An antibody binding this site on an AcrR family transcriptional regulator from Actinomycetes has to satisfy two kinds of chemistry at once. The target's helices present leucines, alanines and aromatic rings close to arginines and acidic residues, so the binder must cover nonpolar surface without stranding a charge. All structures and outcomes here are model-based predictions, and none has been checked by experiment.

Target sequence: MAYHHGNLRSELLARAEEVVATDGADALSLRSLARDLGVSHAAPSRHFADRLALLDALATQGFGRLEAALEAAVSSDGTFEERLRGASLAYVGFATGHPALLELMYARKHRDPAPELRAASDACARTLLGLLADSGGAISDPERFGVILLACLQGIATFVAGDSLPPEHRPDELVADAVQRLLRGSRDR

Starting antibody Fv: VH: QVQLQESGPGLVKPSETLSLTCTVSGFSISSADWSWIRQPPGKGLEWIGYISNSGSKNFHSPLKSRVTISVDTSKNQFSLKLSSVTAADTAVYYCAKQRSVSLFGFSLPLDFDYWGQGTLVTVSS VL: DIQMTQSPSSLSASVGDRVTITCRASENISIFLAWYQQKQGKAPKLLLYATSQLYDGVPSRFSGSGSGTDYTLTISSLQPEDFATYFCQHDLTVPPTFGQGTKLEIK

This is the structural model for those sequences.
């Protein structure tokens, strides 16, 4: 019994993620999570002040997982282009595997975000910019390149999630092609 | 062209509030992040705090309890208030545009590409 | 706070010289480093960002390199207008902090 309740915050977040993936963020409530976990309706408030705090905590976990996936690709063996392709595939893989979570992560932008959420999002940005700035001269203006890259990858991910790609256009091939085209355009400067 | 100009009293008495305004021209204040940075005479630069285009604020910890940064979008200005000043607060005060990039929904603050000319504020008893 | 330490504190050089200034961070800053030039009585001007990226309008004689904790600003052929104080600054985390400066003087 103590083991079951000694990890309530983690259990609330795990269940919240399931609810978001299945029913969307609007379906999420602290009371229903408490019922799902078999705890008192007041127990979640020890960990989350309200539903918005829970959503911020879930988004923070989402950015943490995305950052870990990006870092794994960025720190892998290989050429700059191979590492950039890997990071791009990691993003599209996360975006297509967790579309509702990603939507929540982007939706948490507001005037006074939780410090942990802001830090987790910043870590993703710094991991990507660190790679782009260490390109050995392949990329001019790595900040603008990063914006264009993410816009392309998000577009691919959105089409994958919506079944909007023709069968002959595999997502991993589109990612590789987009990366190659963007690198070619940057070098021609 | 982007230009920043600090204005405010050059002399402030100890224990009073230092108040400065930065007027921005050539760029919309709501489209960037903005910082206050100071330089005591003969010393290095010290970041005071920022306000982001989304309204997020952050301050250097030792100053946090005394600092207020605010924005007036109708005048394209942002301001600094530093309360309870001492002689240690004597410095040239700069407003600066903080470069940023939005990659994952949030504006990541970077370095400072446009600076005001600076204004000396002396705290004198 | 991440401490930024520059060396040398001051440097005398002649026009045409190659000048190197170093900056050391107290922890890994992962290329998130900028360099500024400040002439006496003036605001700093951004020279380089992200270690080696030349800011618009900055002459190509300025270059930057480094990784981890150790970073370098190089001026390949010193010009009369380059006599100034140079600062490094990290932007990895809040607060951004600055080196104490390196004063470059005419010999």
């Amino acid at each position: 019994m103590a083991y079951h309740h000694g990890n309530l915050r983690s259990e609330l977040l795990a269940r919240a993620e399931e609810v978001v993936a299945t029913d969307g963020a609007d379906a999420l409530s602290l009371r229903s999570l408490a019922r799902d976990l078999g705890v008192s309706h007041a127990a979640p408030s020890r960990h989350f002040a309200d539903r918005l705090a829970l959503l911020d905590a879930l988004a923070t976990q989402g950015f943490g997982r995305l950052e870990a996936a990006l870092e794994a690709a960025v720190s892998s063996d290989g050429t700059f282009e191979e590492r950039l392709r890997g990071a791009s595939l990691a993003y599209v893989g996360f975006a297509t595997g967790h579309p509702a979570l990603l939507e929540l992560m982007y939706a948490r932008k507001h005037r006074d975000p939780a410090p942990e959420l802001r830090a987790a999002s910043d870590a993703c940005a710094r991991t990507l910019l660190g790679l782009l700035a260490d390109s050995g001269g392949a990329i001019s203006d790595p900040e603008r390149f990063g914006v264009i890259l993410l816009a392309c990858l998000q577009g691919i991910a959105t089409f994958v999630a919506g079944d909007s790609l023709p069968p002959e256009h595999r997502p991993d091939e589109l990612v590789a092609d987009a990366v190659q085209r963007l690198l070619r355009g940057s070098r021609d400067r | 062209q982007v230009q920043l100009q600090e204005s405010g009293p050059g002399l402030v008495k100890p224990s009073e509030t230092l108040s400065l305004t930065c007027t921005v021209s050539g760029f919309s204040i709501s489209s960037a992040d903005w910082s206050w940075i100071r330089q005591p005479p003969g010393k290095g630069l010290e970041w005071i705090g920022y306000i982001s285009n989304s309204g997020s604020k952050n301050f250097h910890s030792p100053l946090k309890s005394r600092v207020t940064i605010s924005v007036d979008t109708s005048k394209n200005q942002f301001s600094l208030k530093l309360s309870s000043v001492t002689a240690a607060d004597t410095a040239v005060y700069y407003c600066a545009k903080q470069r940023s990039v939005s990659l994952f929904g949030f504006s990541l603050p970077l370095d400072f590409d446009y600076w005001g000319q600076g204004t000396l504020v002396t705290v004198s008893s | 706070d991440i401490q930024m330490t520059q060396s040398p504190s001051s440097l005398s050089a002649s026009v045409g010289d190659r000048v190197t200034i170093t900056c050391r961070a107290s922890e890994n800053i992962s290329i998130f480093l900028a360099w500024y030039q400040q002439k006496q009585g003036k605001a700093p001007k951004l020279l380089l960002y992200a270690t080696s990226q030349l800011y618009d309008g900055v002459p190509s004689r300025f270059s930057g390199s480094g990784s981890g904790t150790d970073y370098t600003l190089t001026i390949s052929s010193l010009q009369p207008e380059d006599f100034a104080t140079y600062f490094c600054q990290h932007d990895l985390t809040v607060p951004p902090t600055f080196g104490q400066g390196t004063k470059l003087e005419i010999k």

Numbering is sequential along each chain. Antibody residues carry a VH or VL label, and unlabelled residues are the target's. Each design is compared with the parent sequence, meaning the best one so far.

At the outset, CDR-H3 makes most of the contacts. VH L103 and VH F104 lie against nonpolar helical residues, VH F106 reaches from F63 to S121, and VH R99 forms a salt bridge with E143.

## Design 1: VH G105W and VL A50L

If VH G105W and VL A50L go ahead, the parent sequence is predicted to remain the better binder. Both original residues make little contact. The CDR-H3 tryptophan packs against F63, L102, Y106, K109 and H110 and hydrogen-bonds to Y91, while the CDR-L2 leucine meets L129 and A133. However, the antibody shifts, and VH L103 loses V147 and L150. The added bulk may disturb the fit, though neither mutation can be singled out.

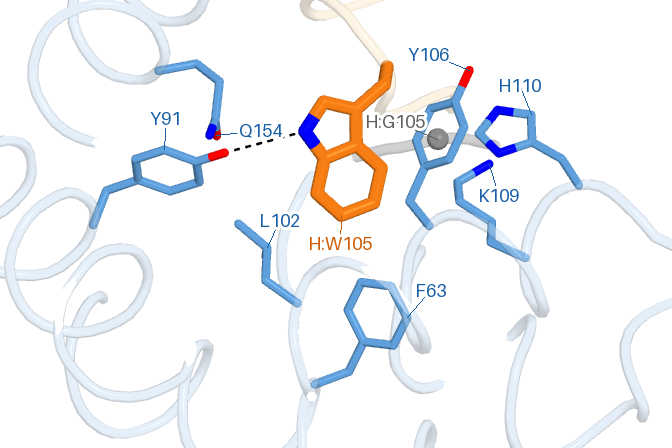
VH G105W near F63, Y91, Y106 and K109, with the old side chain gray, the new one orange and target residues blue. In every panel, a dashed line is a polar contact in that particular model; the discussion ignores those that don't recur across predictions.

## Design 2: VH L108R

VH L108R is predicted to be strongly unfavorable for binding. This CDR-H3 leucine rests against D122 and R126, and with arginine there is no reliable model of the complex. Arginine could in principle pair with D122, but it also brings a long, positively charged side chain close to R126.

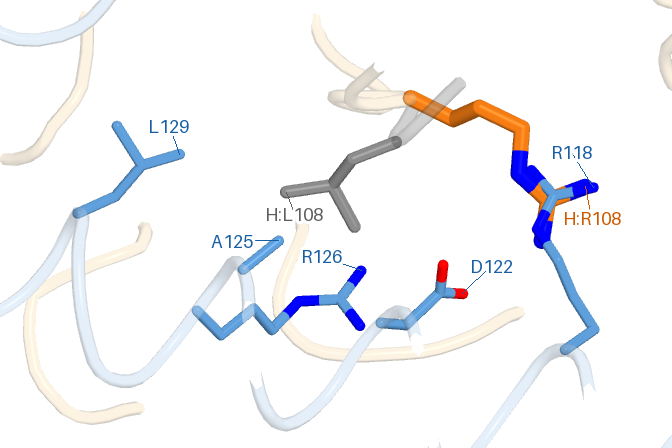
VH L108R overlaid on the parent's pose, near R118, D122 and R126.

## Design 3: VH L110E

For this binder, VH L110E is expected to hinder binding severely. The leucine, also in CDR-H3, touches E143, and the glutamate variant has no dependable placement. Repulsion between the acids may contribute, as may the loss of a nonpolar support for the loop.

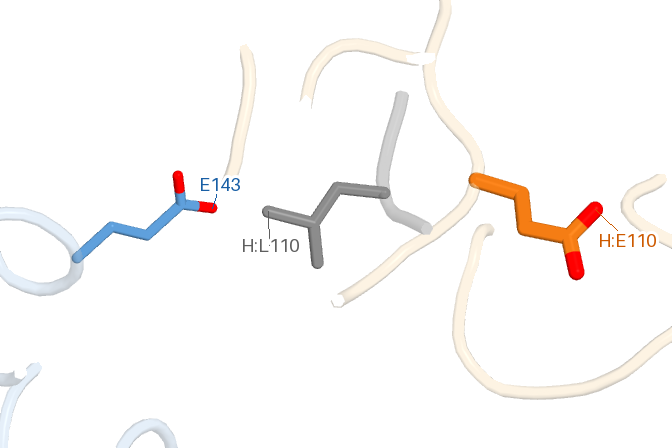
VH L110E beside E143.

## Design 4: VH L108Y

If VH L108Y goes ahead, the parent sequence is predicted to be by far the better binder. Again, replacing the leucine against D122 and R126 leaves the pose uncertain. Tyrosine is uncharged, so charge cannot explain both results here. More likely, the space suits a compact aliphatic side chain.

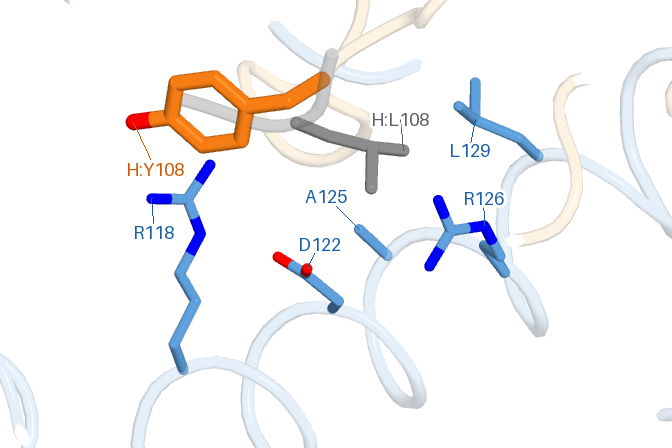
VH L108Y overlaid on the parent's pose, near D122, A125 and R126.

## Design 5: VH S54D and VL L92F

Together, VH S54D and VL L92F are predicted to be favorable for binding. In CDR-H2, a serine that grazes R111 becomes an aspartate that packs on P113 and forms a salt bridge with R118. VH S56 switches its hydrogen bond from the R111 backbone to R118, and VH L110 eases away from E143. In CDR-L3, phenylalanine keeps leucine's backbone hydrogen bond to R126. The new charge pair is the likelier source of the gain, but neither mutation is tested alone. Both enter the parent sequence.

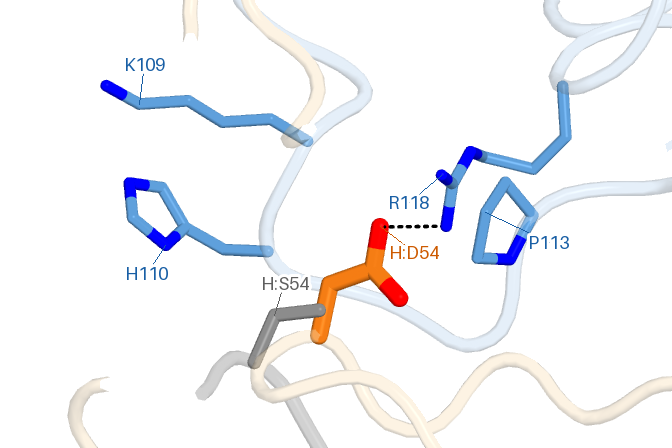
VH S54D near K109, P113 and R118.

## Design 6: VH G105P

For this binder, VH G105P is computed to hinder binding greatly. Glycine only brushes Y106 and K109, whereas proline packs against Y91, L102 and Y106. Despite new salt bridges elsewhere, VH L103 loses L129 and L150, and VH F104 loses L66. Proline restricts the backbone, so the loop may need glycine's flexibility to seat these neighbors.

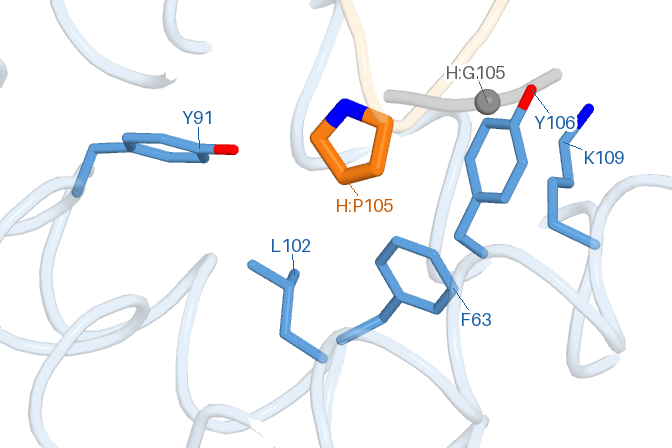
VH G105P near Y91, L102 and Y106.

## Design 7: VH F104Y

If VH F104Y goes ahead, the parent sequence is expected to bind far better than the variant. Phenylalanine fills a pocket lined by F63, L66, L70, Y91, C124, A125, L128 and L150, and its backbone hydrogen-bonds to S121. Tyrosine gives these up and lies against Q154, while VH F106 loses P113, L117 and R118. The greasy pocket probably lacks room or a partner for the added hydroxyl.

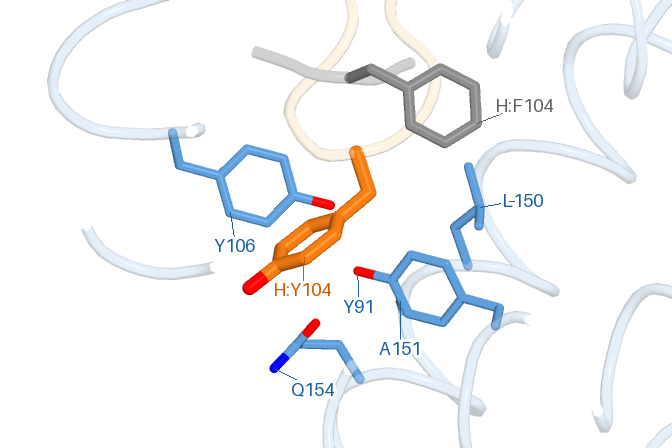
VH F104Y near Y91, L150 and Q154, with the parent overlaid on the variant's pose.

## Design 8: VL S30N

VL S30N is predicted to be neutral for binding. Serine and asparagine alike only skim G130, although neighboring VL I31 picks up D134. This CDR-L1 position seems too peripheral for a small polar swap to matter, and the mutation is not kept.

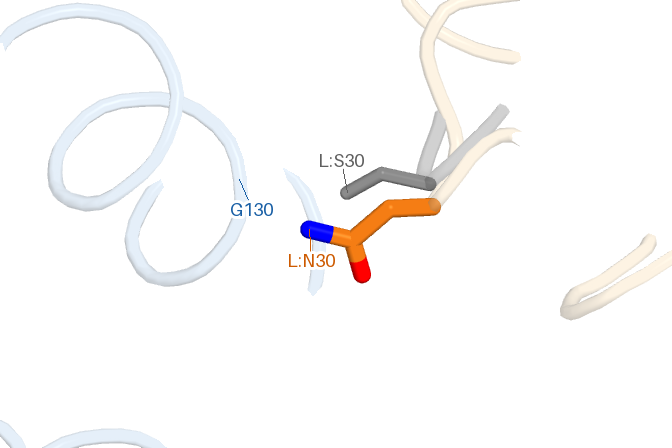
VL S30N beside G130.

## Design 9: VL Q53R

For this binder, VL Q53R is modelled as roughly binding-neutral. The CDR-L2 glutamine packs on P142. Arginine keeps that contact, reaches A133, and hydrogen-bonds to the backbones of A133 and I139. Meanwhile, VH D54 loses P113 and VH L103 loses L129. Gains and losses may cancel, and the parent sequence keeps glutamine.

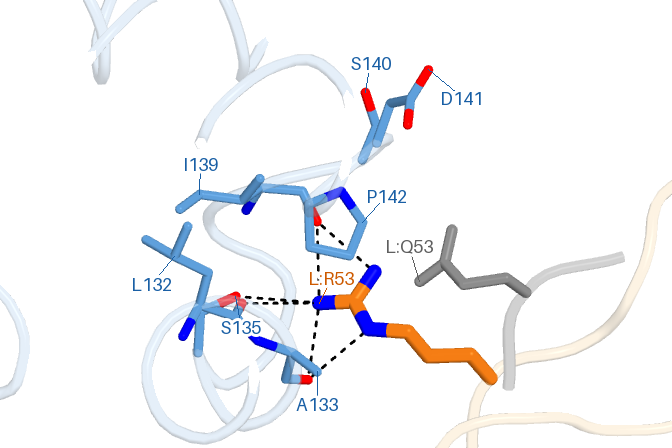
VL Q53R near A133, I139 and P142.

## Design 10: VL F92G

If VL F92G goes ahead, the parent sequence is predicted to be about matched as a binder. Phenylalanine contacts R126 through a backbone hydrogen bond, while glycine barely reaches it. The ring thus appears dispensable, which points further toward VH S54D as the useful mutation in design 5. The parent sequence is unchanged.

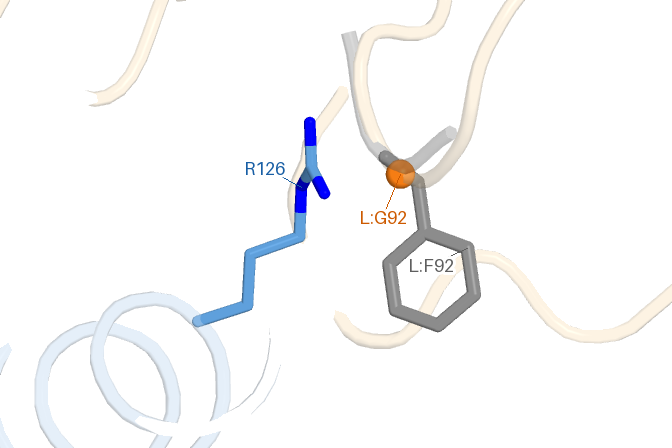
VL F92G beside R126.

## Design 11: VH G105R and VL F32A

The pairing of VH G105R and VL F32A is predicted to be highly unfavorable for binding, and it yields no trustworthy pose. Arginine puts bulk and positive charge where glycine sits near K109. Alanine removes a CDR-L1 ring that covers R126, L129 and G130. Either change could be responsible.

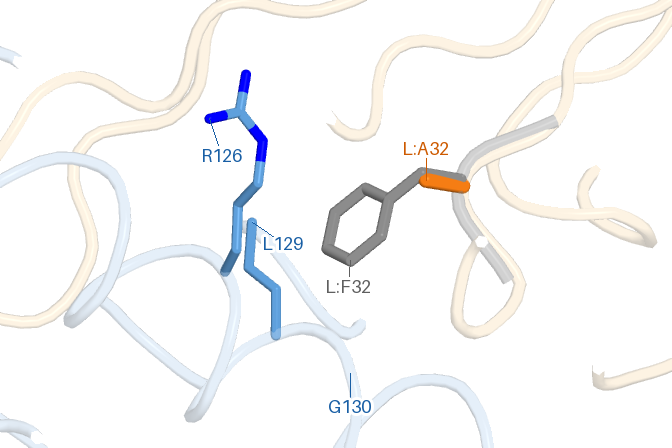
VL F32A overlaid on the parent's pose, near R126, L129 and G130.

## Design 12: VH G105S and VH F106Q

For this binder, VH G105S with VH F106Q is expected to hinder binding sharply. Serine makes only glancing contact, now with S121. The phenylalanine packs against F63, R108, K109, P113, L117, R118 and S121, of which glutamine retains just R108. Losing that broad ring surface is a plausible cause, but replacing glycine may also contribute.

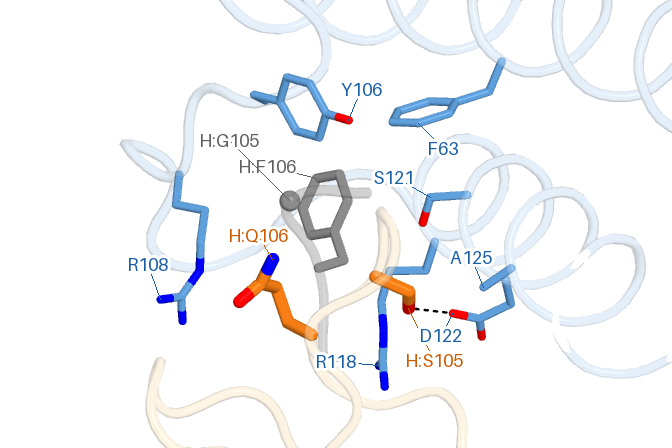
VH F106Q and VH G105S near F63, R108, R118 and S121.

## Design 13: VH L110G

If VH L110G goes ahead, the parent sequence is predicted to remain much the better binder. The leucine now hardly touches E143 and glycine makes no lasting contact, so the contacts do not explain the large drop. Since glutamate also fares badly here, leucine may help hold CDR-H3 in shape.

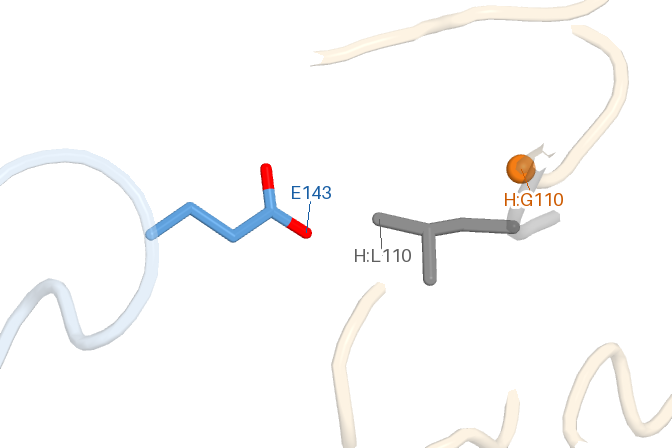
VH L110G near E143.

## Design 14: VL I31M

VL I31M is predicted to be favorable for binding. In CDR-L1, isoleucine packs on G130 and A133, while the longer, unbranched methionine lies against A133 and D134. VL Q53 also gains a hydrogen bond to the D141 backbone. Design 8 reaches D134 without benefit, so the gain may reflect a better overall seating of VL. The mutation joins the parent sequence.

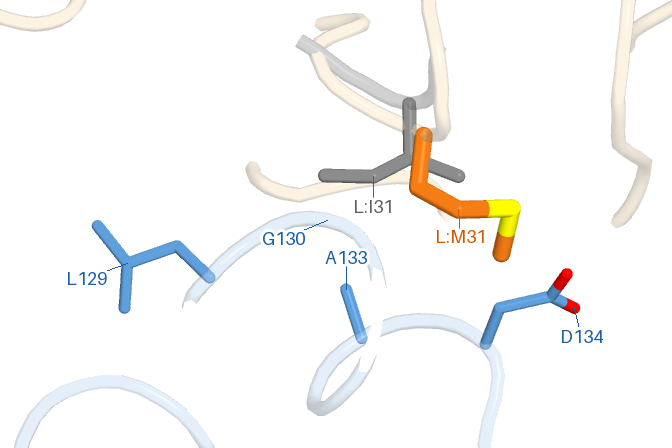
VL I31M near G130, A133 and D134.

## Design 15: VH F104R and VL F32W

For this binder, VH F104R with VL F32W is computed to hinder binding drastically, leaving no credible pose. Arginine replaces the ring in the pocket formed by L66, L128 and L150, and tryptophan enlarges the ring over R126 and L129. Burying a charge is costly, and design 7 makes the pocket the stronger suspect, but the tryptophan's effect is unresolved.

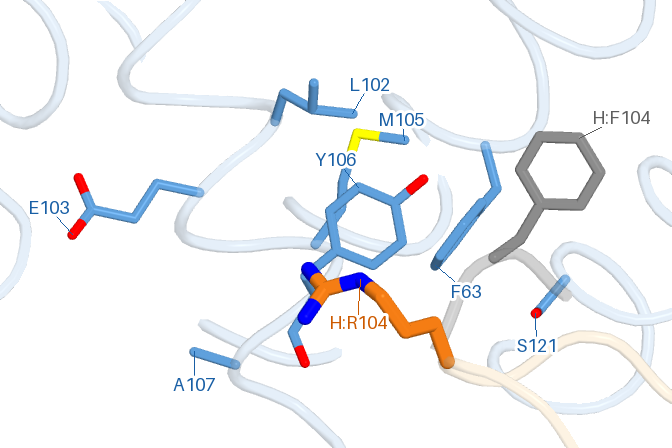
VH F104R overlaid on the parent's pose, near F63, Y106 and S121.

## What the target wants

The best design overall is design 14, carrying VH S54D, VL L92F and VL I31M. It is predicted to bind far better than the starting antibody, and its interface is modelled with confidence.

Final sequence: VH: QVQLQESGPGLVKPSETLSLTCTVSGFSISSADWSWIRQPPGKGLEWIGYISNDGSKNFHSPLKSRVTISVDTSKNQFSLKLSSVTAADTAVYYCAKQRSVSLFGFSLPLDFDYWGQGTLVTVSS VL: DIQMTQSPSSLSASVGDRVTITCRASENISMFLAWYQQKQGKAPKLLLYATSQLYDGVPSRFSGSGSGTDYTLTISSLQPEDFATYFCQHDFTVPPTFGQGTKLEIK

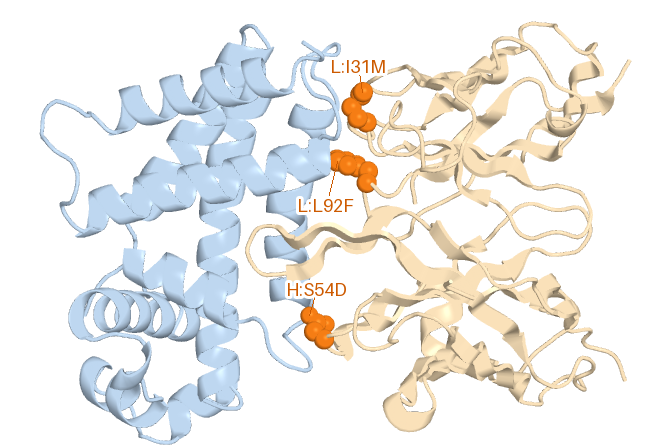
The final complex, with the target pale blue, the binder pale orange and side chains that differ from the start as orange spheres.

The predictions favor a nonpolar CDR-H3 core: phenylalanine at VH 104 in the pocket, and compact leucine at VH 108 against D122 and R126. Glycine at VH 105 and leucine at VH 110 appear to support the loop. VH L103 and the VH R99 salt bridge also remain in the interface, though neither is varied. The rings of VH F106 and VL F32 look worth keeping, but are only changed alongside other mutations.

Around that core, the predictions favor flexible methionine at VL 31 and, probably, an acid at VH 54 facing R118. VL 30, VL 53 and VL 92 tolerate the substitutions tried. They argue against polar groups in the pocket, larger side chains at VH 108, proline at VH 105, loss of the VH 110 leucine, and new contacts that come at the cost of the core's packing.